A tyrosine in a loop of the group II intron maturase from Actinomycetes marked the site addressed here, in the company of tryptophan, phenylalanine, lysine and arginine side chains from the adjoining helices. A nanobody (VHH) against this aromatic, positively charged patch was altered in steps, each applied to the best design so far, called the working design. Every structure and binding outcome below came from prediction, and nothing was measured.

Target: MAFDKNRKQVYTGFLPAVSPDKLTEMSRKLAAWRIHRRTNQTLSEIARWLNPVLRGWFNYFTVFYPSRVKPLCERIDRHLMRWAQWKYERFKRSDKKARQWLKAVRERAPRLFAHWELRY

Starting nanobody: QVQLVESGGGSVQAGGSLRLSCAASGSISSSTYMGWFRQAPGKEREGVAALDVSDFIPYYANSVKGRFTVSLDNAKNTVYLQMNSLKPEDTALYYCAARKNRRNRFFSPEYYDYWGQGTQVTVSA

Backbone model:
């Protein structure tokens, strides 16, 4: 683990240069943004600032670790569901309703969030 | 500067279905509401369904819950009202409306800035 990290910092085009710590770091950054608390923003406003970051992350993962893309996408969706649950009383105590809502949004606006363009 | 054009009205027997369309011209901000209202003869205009177009949250009058569905096609800039299990009391002139303000009373017609001309729905017994 540790010695692999040193090799990862100097490589061009050689895999696997990136440890599981990178996924943990991205998950921590995602959580630190506290999307669920941004209830004064609309979903479109959230997508506008989040999408550039998501595109950067997925350009990285598609090149180096494409198999890790699905769990990250699912985690992003869970943060969006939690946001809806904090913003709207009808979802507050129902993961099922929030999930159904998010599914409906994705079906109607499949390009609203950058990660929805990926299969997962 | 939003222009709204409704279509899809007509006559149908009770139990039937109709789908109303509301094509919007000009830009609809993701922070606006789109509403469907109706007015039967001798009655006040009442809200039927509304959609928060930025968060895709539908709202329904109790009289239509479970029978009507409001939806949005962003690519076509068009809002739909799917009306199933229609009843004679659904007979009315149906209006599409849009607003820019984000006040909570989404069935209050006075908060809507733009209105279509209406499309007639007639449900026979």
């Amino acid at each position: 683990m540790a010695f692999d990290k040193n090799r990862k910092q100097v490589y061009t085009g050689f895999l696997p240069a990136v440890s599981p710590d990178k996924l943990t770091e991205m998950s921590r950054k995602l959580a630190a943004w506290r999307i669920h608390r941004r209830t004064n923003q609309t979903l479109s406003e959230i997508a506008r600032w989040l999408n550039p970051v998501l595109r950067g992350w997925f350009n990285y993962f598609t090149v180096f670790y494409p198999s890790r893309v699905k769990p990250l996408c699912e985690r992003i969706d869970r943060h969006l569901m939690r946001w809806a649950q904090w913003k709207y009383e009808r979802f507050k105590r129902s993961d099922k309703k929030a999930r159904q809502w998010l599914k409906a949004v994705r079906e109607r606006a499949p390009r609203l969030f950058a990660h929805w363009e990926l299969r997962y | 500067q939003v222009q709204l054009v409704e279509s899809g009205g007509g006559s149908v027997q009770a139990g039937g279905s109709l789908r109303l369309s509301c094509a919007a011209s000009g830009s609809i901000s993701s922070s606006t509401y789109m509403g469907w209202f109706r007015q039967a003869p001798g009655k006040e205009r009442e809200g039927v369904a509304a959609l928060d177009v930025s968060d895709f949250i539908p709202y329904y009058a109790n009289s239509v819950k479970g029978r009507f569905t409001v939806s949005l096609d962003n690519a076509k800039n068009t809002v739909y009202l799917q009306m199933n299990s229609l009843k004679p009391e659904d007979t009315a002139l149906y209006y599409c409306a849009a607003r820019k303000n984000r006040r909570n009373r989404f069935f209050s017609p006075e908060y809507y800035d733009y209105w279509g001309q209406g499309t007639q729905v007639t449900v026979s017994a």

Residues are numbered sequentially along each chain, not by an antibody scheme. At the start, the binder's second complementarity-determining region (CDR2) met the maturase through residues 54 to 59, which touched target Thr42, Leu43, Trp83, Lys87, Tyr88, Arg90, Phe91, Trp101 and Val105. Ser71 of the binder's framework rested against target Arg108 and hydrogen-bonded to it.

Step 1 introduced Ser31Leu in the binder's CDR1, where the serine had no persistent contact with the target. Predicted affinity fell, and the variant could not be placed reliably on the maturase. The contacts did not explain this loss.

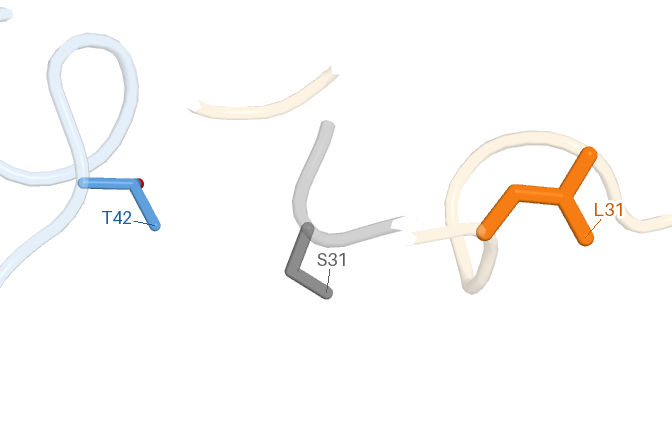
Ser31Leu overlaid on the earlier design's pose near target Thr42, with the old side chain in gray, the new one in orange and the target's residues in blue. Here and below, any dashes link polar atoms that lie close in one sampled model; some don't hold up in repeat predictions, and the text doesn't count them.

Step 2 combined Phe56Pro and Pro58Gln in CDR2. The phenylalanine had rested on target Val105, and the proline had made a backbone hydrogen bond to target Arg90. The result was a large predicted loss, with no dependable model of the complex. Removing an aromatic ring and relocating a proline could have altered both packing and loop shape, but neither substitution was tested alone.

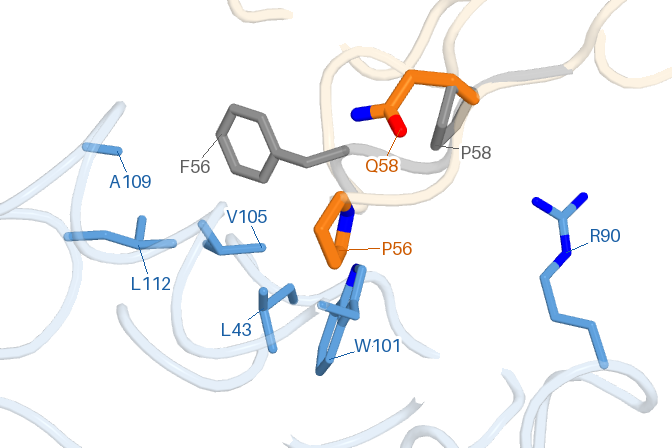
Phe56Pro and Pro58Gln overlaid on the earlier pose, with target residues including Arg90, Trp101 and Val105.

In step 3, Tyr59Trp enlarged the binder ring that lay against target Arg90. The variant was inferior by the score, and its placement was uncertain. Both rings can stack on arginine, so the bulk of the indole or the missing hydroxyl may have been responsible.

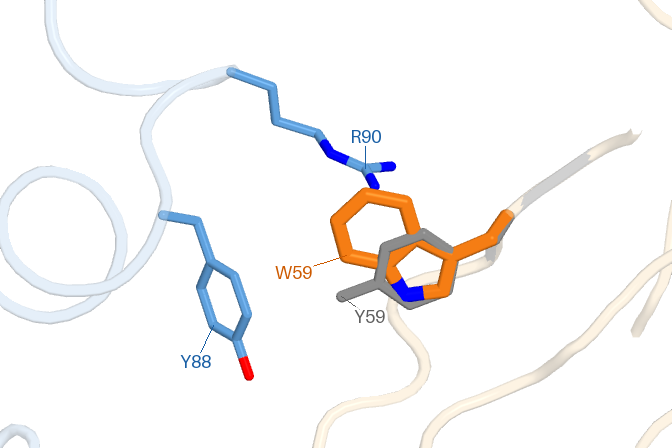
Tyr59Trp overlaid on the earlier pose beside target Tyr88 and Arg90.

Step 4 was Asp55Arg. The binder's aspartate had formed a salt bridge with target Lys87 and packed against target Trp83 and Tyr88. It had also hydrogen-bonded to that tyrosine, to the backbone of target Leu43 and, through its own backbone, to target Trp101. The modelled interaction became much weaker, and no convincing arrangement emerged. A long, positive side chain probably suited neither the neighbouring lysine nor hydrogen bonds arranged around a short carboxylate.

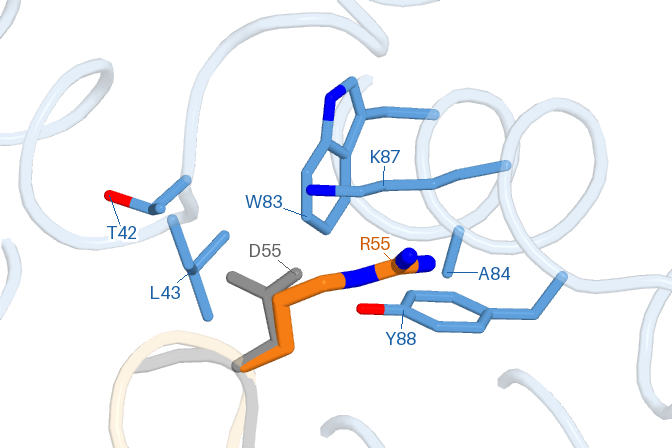
Asp55Arg overlaid on the earlier pose, with target residues including Leu43, Trp83, Lys87 and Tyr88.

In step 5, Asp52Glu lengthened a CDR2 side chain that only grazed target Tyr88. Predicted affinity rose, and the variant became the working design. Binder Glu52 still made only marginal contact with the tyrosine, while binder Ser71 lost its packing against target Arg108. The extra methylene offered more reach at the same charge, but the contacts did not account for the gain.

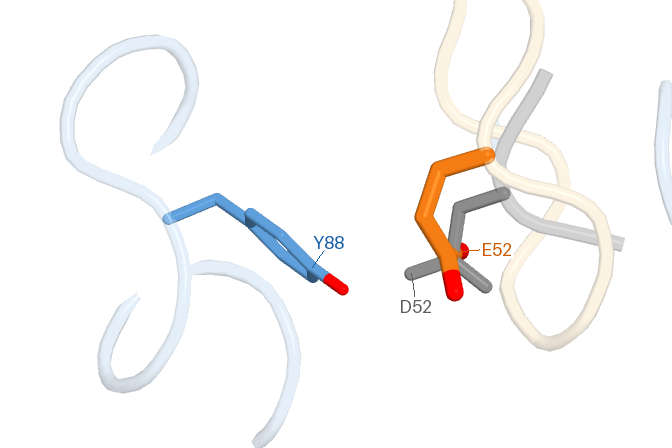
Asp52Glu beside target Tyr88.

Step 6 paired Asp55Glu with Tyr59Leu. The aspartate still held its network around target Lys87, whereas binder Tyr59 now only brushed target Tyr88 and Arg90. By the model, this variant was far less likely to bind, and its position on the target was unresolved. Glutamate kept the charge but may have been too long for the hydrogen bonds; losing the ring at binder position 59 could also have contributed.

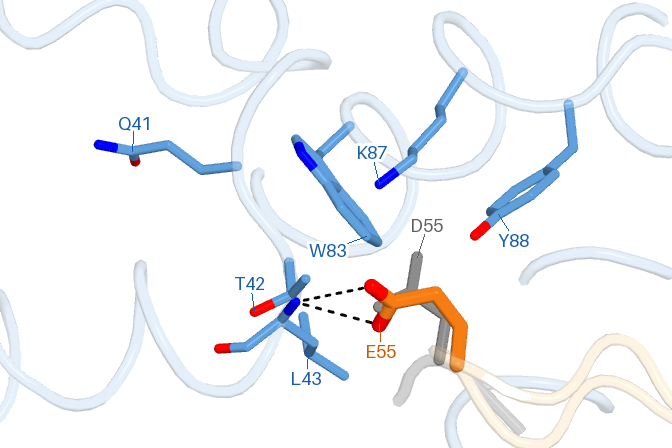
Asp55Glu among target residues including Leu43, Trp83, Lys87 and Tyr88.

Step 7 brought together Ile57Val in CDR2 and Arg102His in CDR3. The isoleucine had sat against target Tyr88, Phe91 and Trp101, and the arginine had no lasting target contact. A predicted gain followed, and both substitutions were carried forward. Binder Val57 kept the aromatic contacts and added target Arg90, binder Glu52 now packed against target Tyr88, and binder His102 remained unengaged. The smaller valine may have let the loop settle closer, although this step alone could not assign the credit.

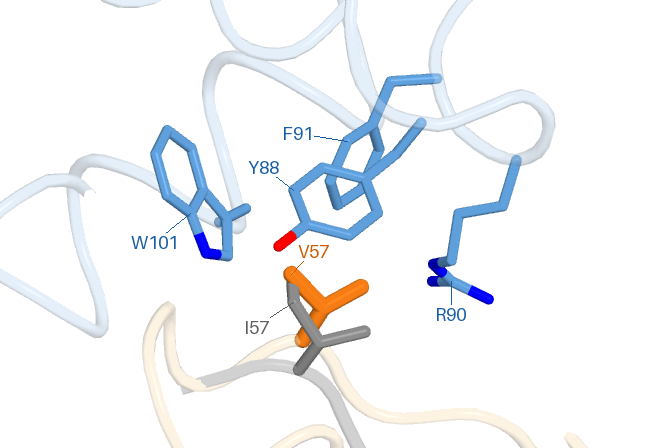
Ile57Val with target Tyr88, Arg90, Phe91 and Trp101.

Step 8 made Ser54Ala and Val57Ile. The serine had touched target Thr42, and the valine the target's aromatic cluster and Arg90. The modelled interaction weakened. Alanine kept the threonine contact, but isoleucine did not retain the one with Arg90. Binder Phe56 and Tyr59 also lost their packing against target Arg108 and Arg90, respectively, suggesting a shift of the loop that either substitution might have caused.

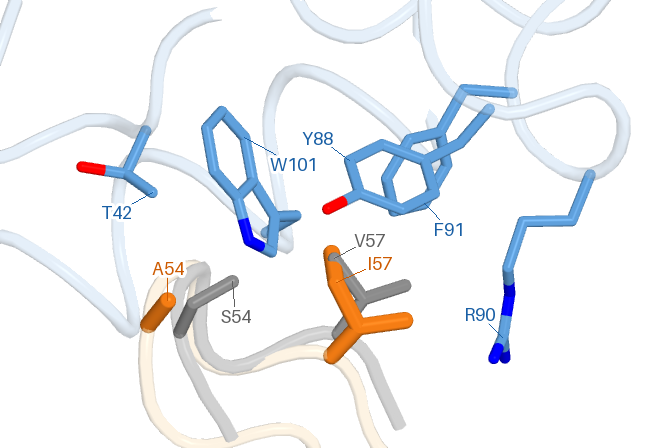
Ser54Ala and Val57Ile with target Thr42, Tyr88, Arg90, Phe91 and Trp101.

In step 9, Asp55Asn accompanied Phe56Tyr. The aspartate had its usual salt bridge and hydrogen bonds, while the phenylalanine lay on target Arg108 and made a backbone hydrogen bond to target Trp101. This pair was inferior by the score. Binder Asn55 preserved the hydrogen bonds but lost the salt bridge to target Lys87 and the packing against target Tyr88. Binder Tyr56 kept its predecessor's contacts and added target Ala104 and Val105. The missing charge was the more plausible cause, though it was not isolated.

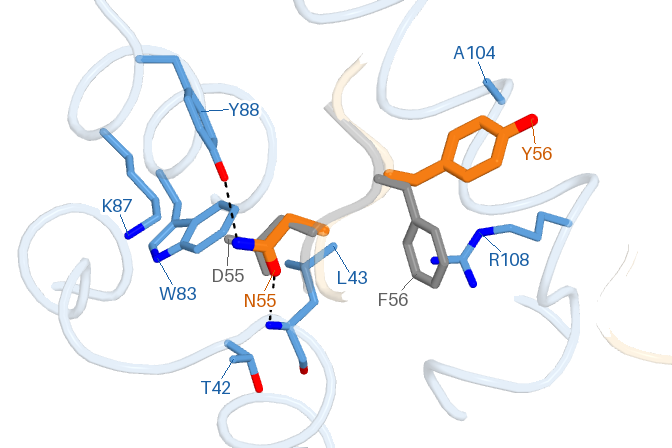
Asp55Asn and Phe56Tyr with target residues including Lys87, Tyr88, Ala104 and Arg108.

Step 10 applied Phe56Asp and Tyr59Gln to the binder rings that rested on target Arg108 and Arg90, respectively. Predicted affinity fell sharply, and no trustworthy complex was obtained. An acid might seem a natural partner for arginine, but the flat guanidinium group also favors aromatic faces, and the polar replacements probably could not make up for the lost packing.

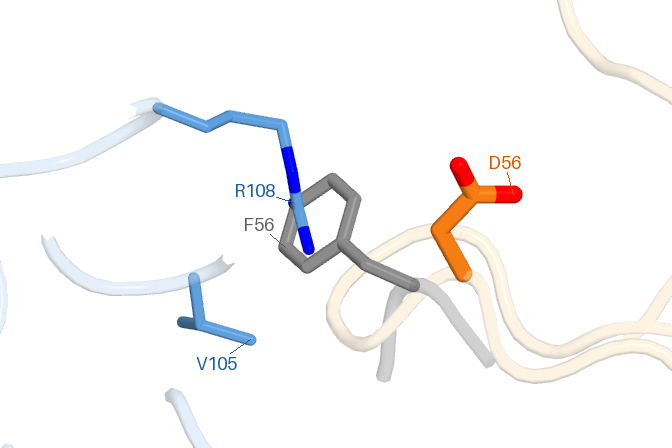
Phe56Asp near target Val105 and Arg108.

Step 11 consisted of Glu52Asn and Ser54Asn. The glutamate had packed against and hydrogen-bonded to target Tyr88, and the serine had contacted target Thr42. The variant was far inferior by the score and had no well-defined placement. A shorter, neutral residue at binder position 52 may have lost its hold on the tyrosine, but an effect of binder Asn54 could not be excluded.

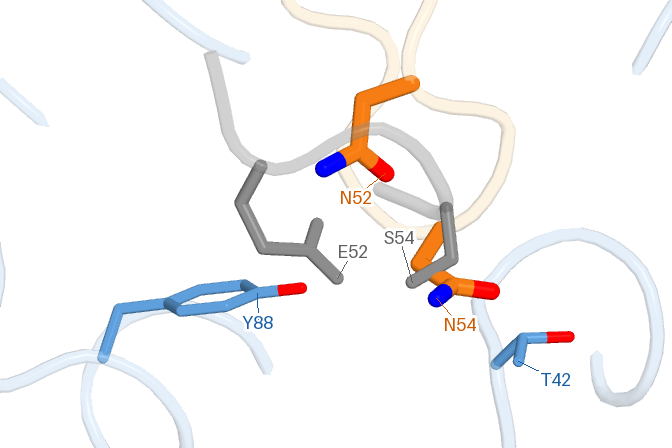
Glu52Asn and Ser54Asn with target Thr42 and Tyr88.

In step 12, Asp55Met replaced the binder residue that linked target Leu43, Trp83, Lys87, Tyr88 and Trp101. The predicted loss was large, and the complex could not be modelled with confidence. Methionine can pack against aromatic rings, but it offers no charge and little hydrogen bonding, which suggested that this pocket needed a polar partner despite its aromatic lining.

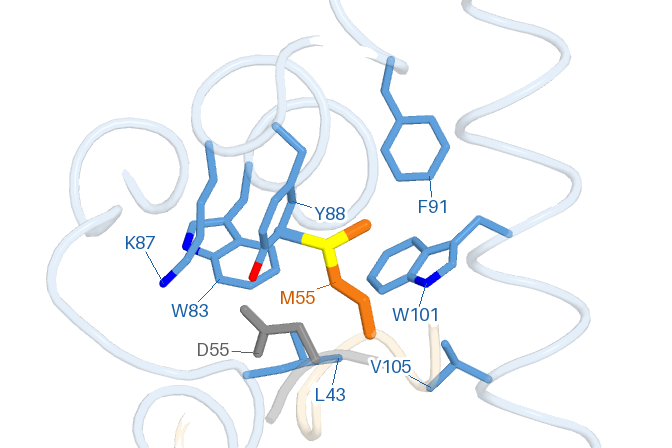
Asp55Met among target residues including Leu43, Trp83, Lys87, Tyr88 and Trp101.

Step 13 joined Glu52Thr to Pro58Thr. The glutamate had hydrogen-bonded to target Tyr88, and the proline's backbone to target Arg90. The model rated the variant less likely to bind. Binder Thr52 touched the tyrosine without a hydrogen bond, binder Thr58 kept the backbone bond, and binder Phe56 lost its backbone bond to target Trp101. Shorter reach at position 52, a looser loop without proline, or both could have been at work.

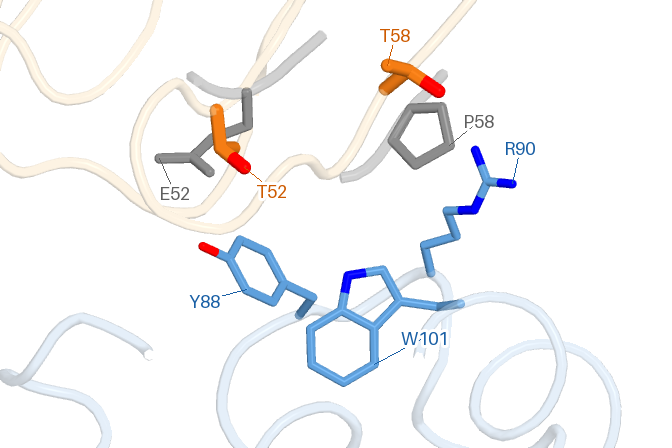
Glu52Thr and Pro58Thr with target Tyr88, Arg90 and Trp101.

Step 14 made Val57Thr, at the binder residue lying against target Tyr88, Arg90, Phe91 and Trp101. The modelled interaction grew far weaker, leaving the binding geometry undetermined. Threonine has nearly the shape of valine, with a hydroxyl in place of a methyl, so the likely cost was burying a polar group among aromatic rings.

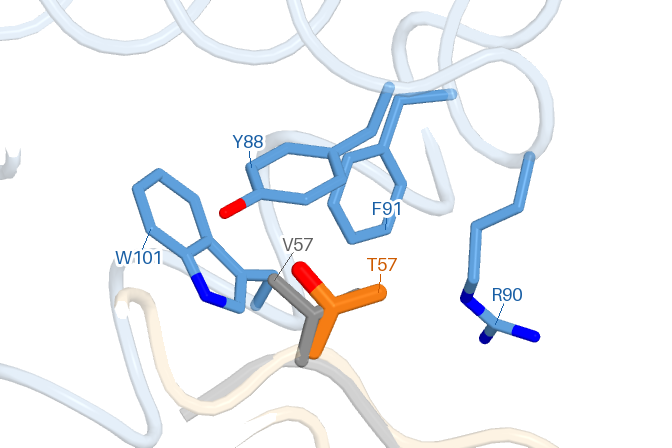
Val57Thr overlaid on the earlier pose with target Tyr88, Arg90, Phe91 and Trp101.

In step 15, Ser54His changed the binder residue resting on target Thr42. The variant was superior by the score and became the working design. Histidine contacted the same threonine and acquired no new partner. Its ring may have covered more surface, but the contacts alone left the gain unexplained.

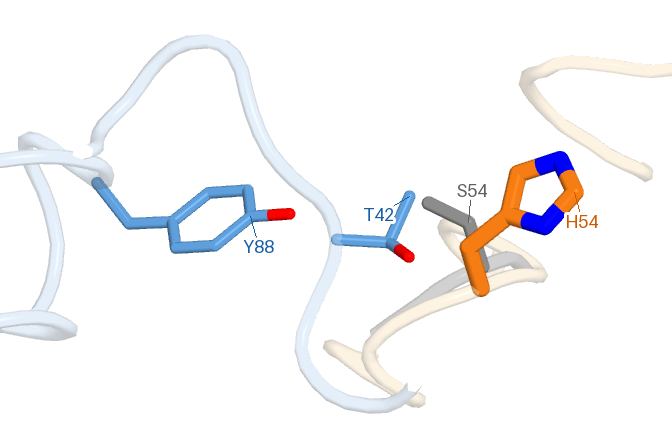
Ser54His with target Thr42 and Tyr88.

Step 16 tested Val57Ile by itself, at the valine adjoining the target's aromatic cluster and Arg90. Predicted affinity fell. Isoleucine touched the same residues, but binder Glu52 lost both its hydrogen bond and its packing with target Tyr88. The additional carbon appeared to be accommodated at a neighbour's expense, consistent with the loop shift inferred in step 8.

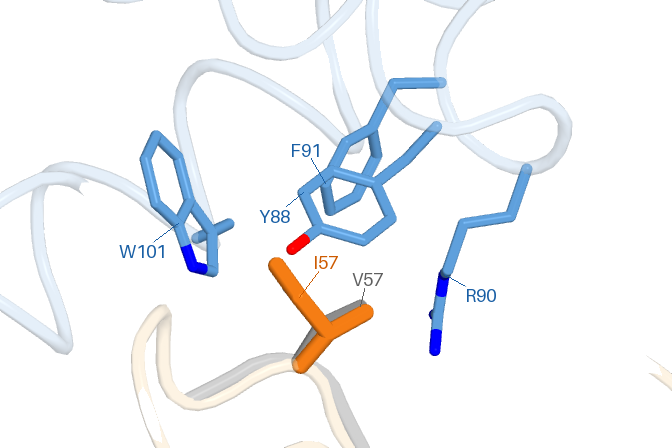
Val57Ile with target Tyr88, Arg90, Phe91 and Trp101.

Step 17, His102Arg, restored the original CDR3 residue at a position with no stable target contact. Predicted affinity was essentially unchanged, and the working design kept histidine. Arginine did not engage the target either. Together with step 16, this pointed to the valine as the source of the gain in step 7.

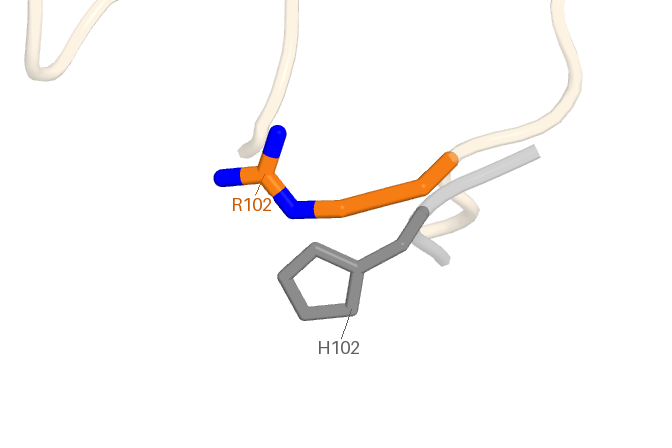
His102Arg, with no target residue near enough to be drawn.

In step 18, Phe56Leu replaced the binder ring that lay across target Val105 and Arg108. By the model, binding became much less likely, and no reliable placement was found. Leucine is hydrophobic but lacks a broad, flat face, so this position probably depended on an aromatic ring spanning the valine and the arginine.

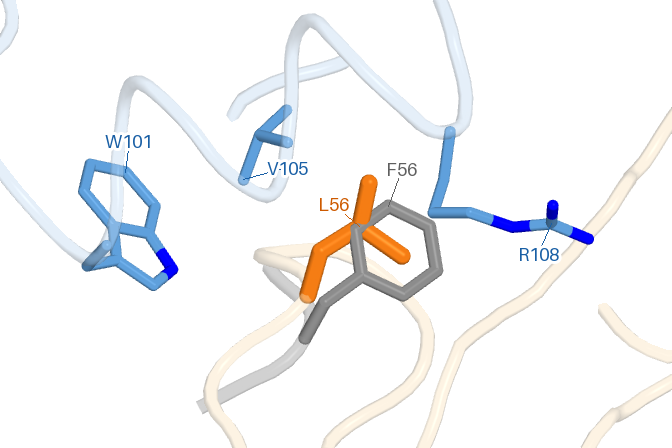
Phe56Leu with target Trp101, Val105 and Arg108.

The best design overall was the one from step 15, carrying Asp52Glu, Ser54His, Ile57Val and Arg102His. It was far superior to the start by the score, and its interface was predicted with confidence. CDR2 supplied the contacts, apart from a backbone hydrogen bond from binder framework Leu72 to target Arg108.

Final nanobody: QVQLVESGGGSVQAGGSLRLSCAASGSISSSTYMGWFRQAPGKEREGVAALEVHDFVPYYANSVKGRFTVSLDNAKNTVYLQMNSLKPEDTALYYCAARKNHRNRFFSPEYYDYWGQGTQVTVSA

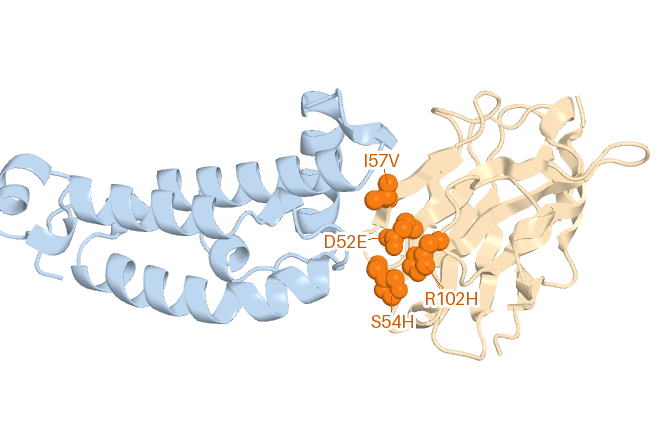
The whole final complex, with the target in pale blue, the binder in pale orange and the side chains that differ from the start as orange spheres.

The predictions favored a binder whose CDR2 was anchored by aspartate at position 55, a short acid able to pair with target Lys87 and hydrogen-bond to target Tyr88 and the Leu43 backbone. Arginine or methionine there brought large predicted losses, and variants with glutamate or asparagine also fared worse, though each carried a second substitution. At binder position 57, the target's Tyr88, Phe91 and Trp101 were best served by a small, nonpolar valine; extra bulk was unfavorable and polarity much more so. Binder position 56 called for an aromatic ring against target Val105 and Arg108, for which leucine was no substitute.

Around this core, the predictions favored binder Glu52 reaching target Tyr88, binder His54 on target Thr42, and binder Pro58 and Tyr59 beside target Arg90, although the proline was only ever changed alongside another residue. Binder position 102 accepted histidine or arginine equally. The changes to avoid were tryptophan at binder position 59, leucine at 31 and, above all, those that removed the short acid, the aromatic ring or the small hydrophobic side chain at positions 55 to 57.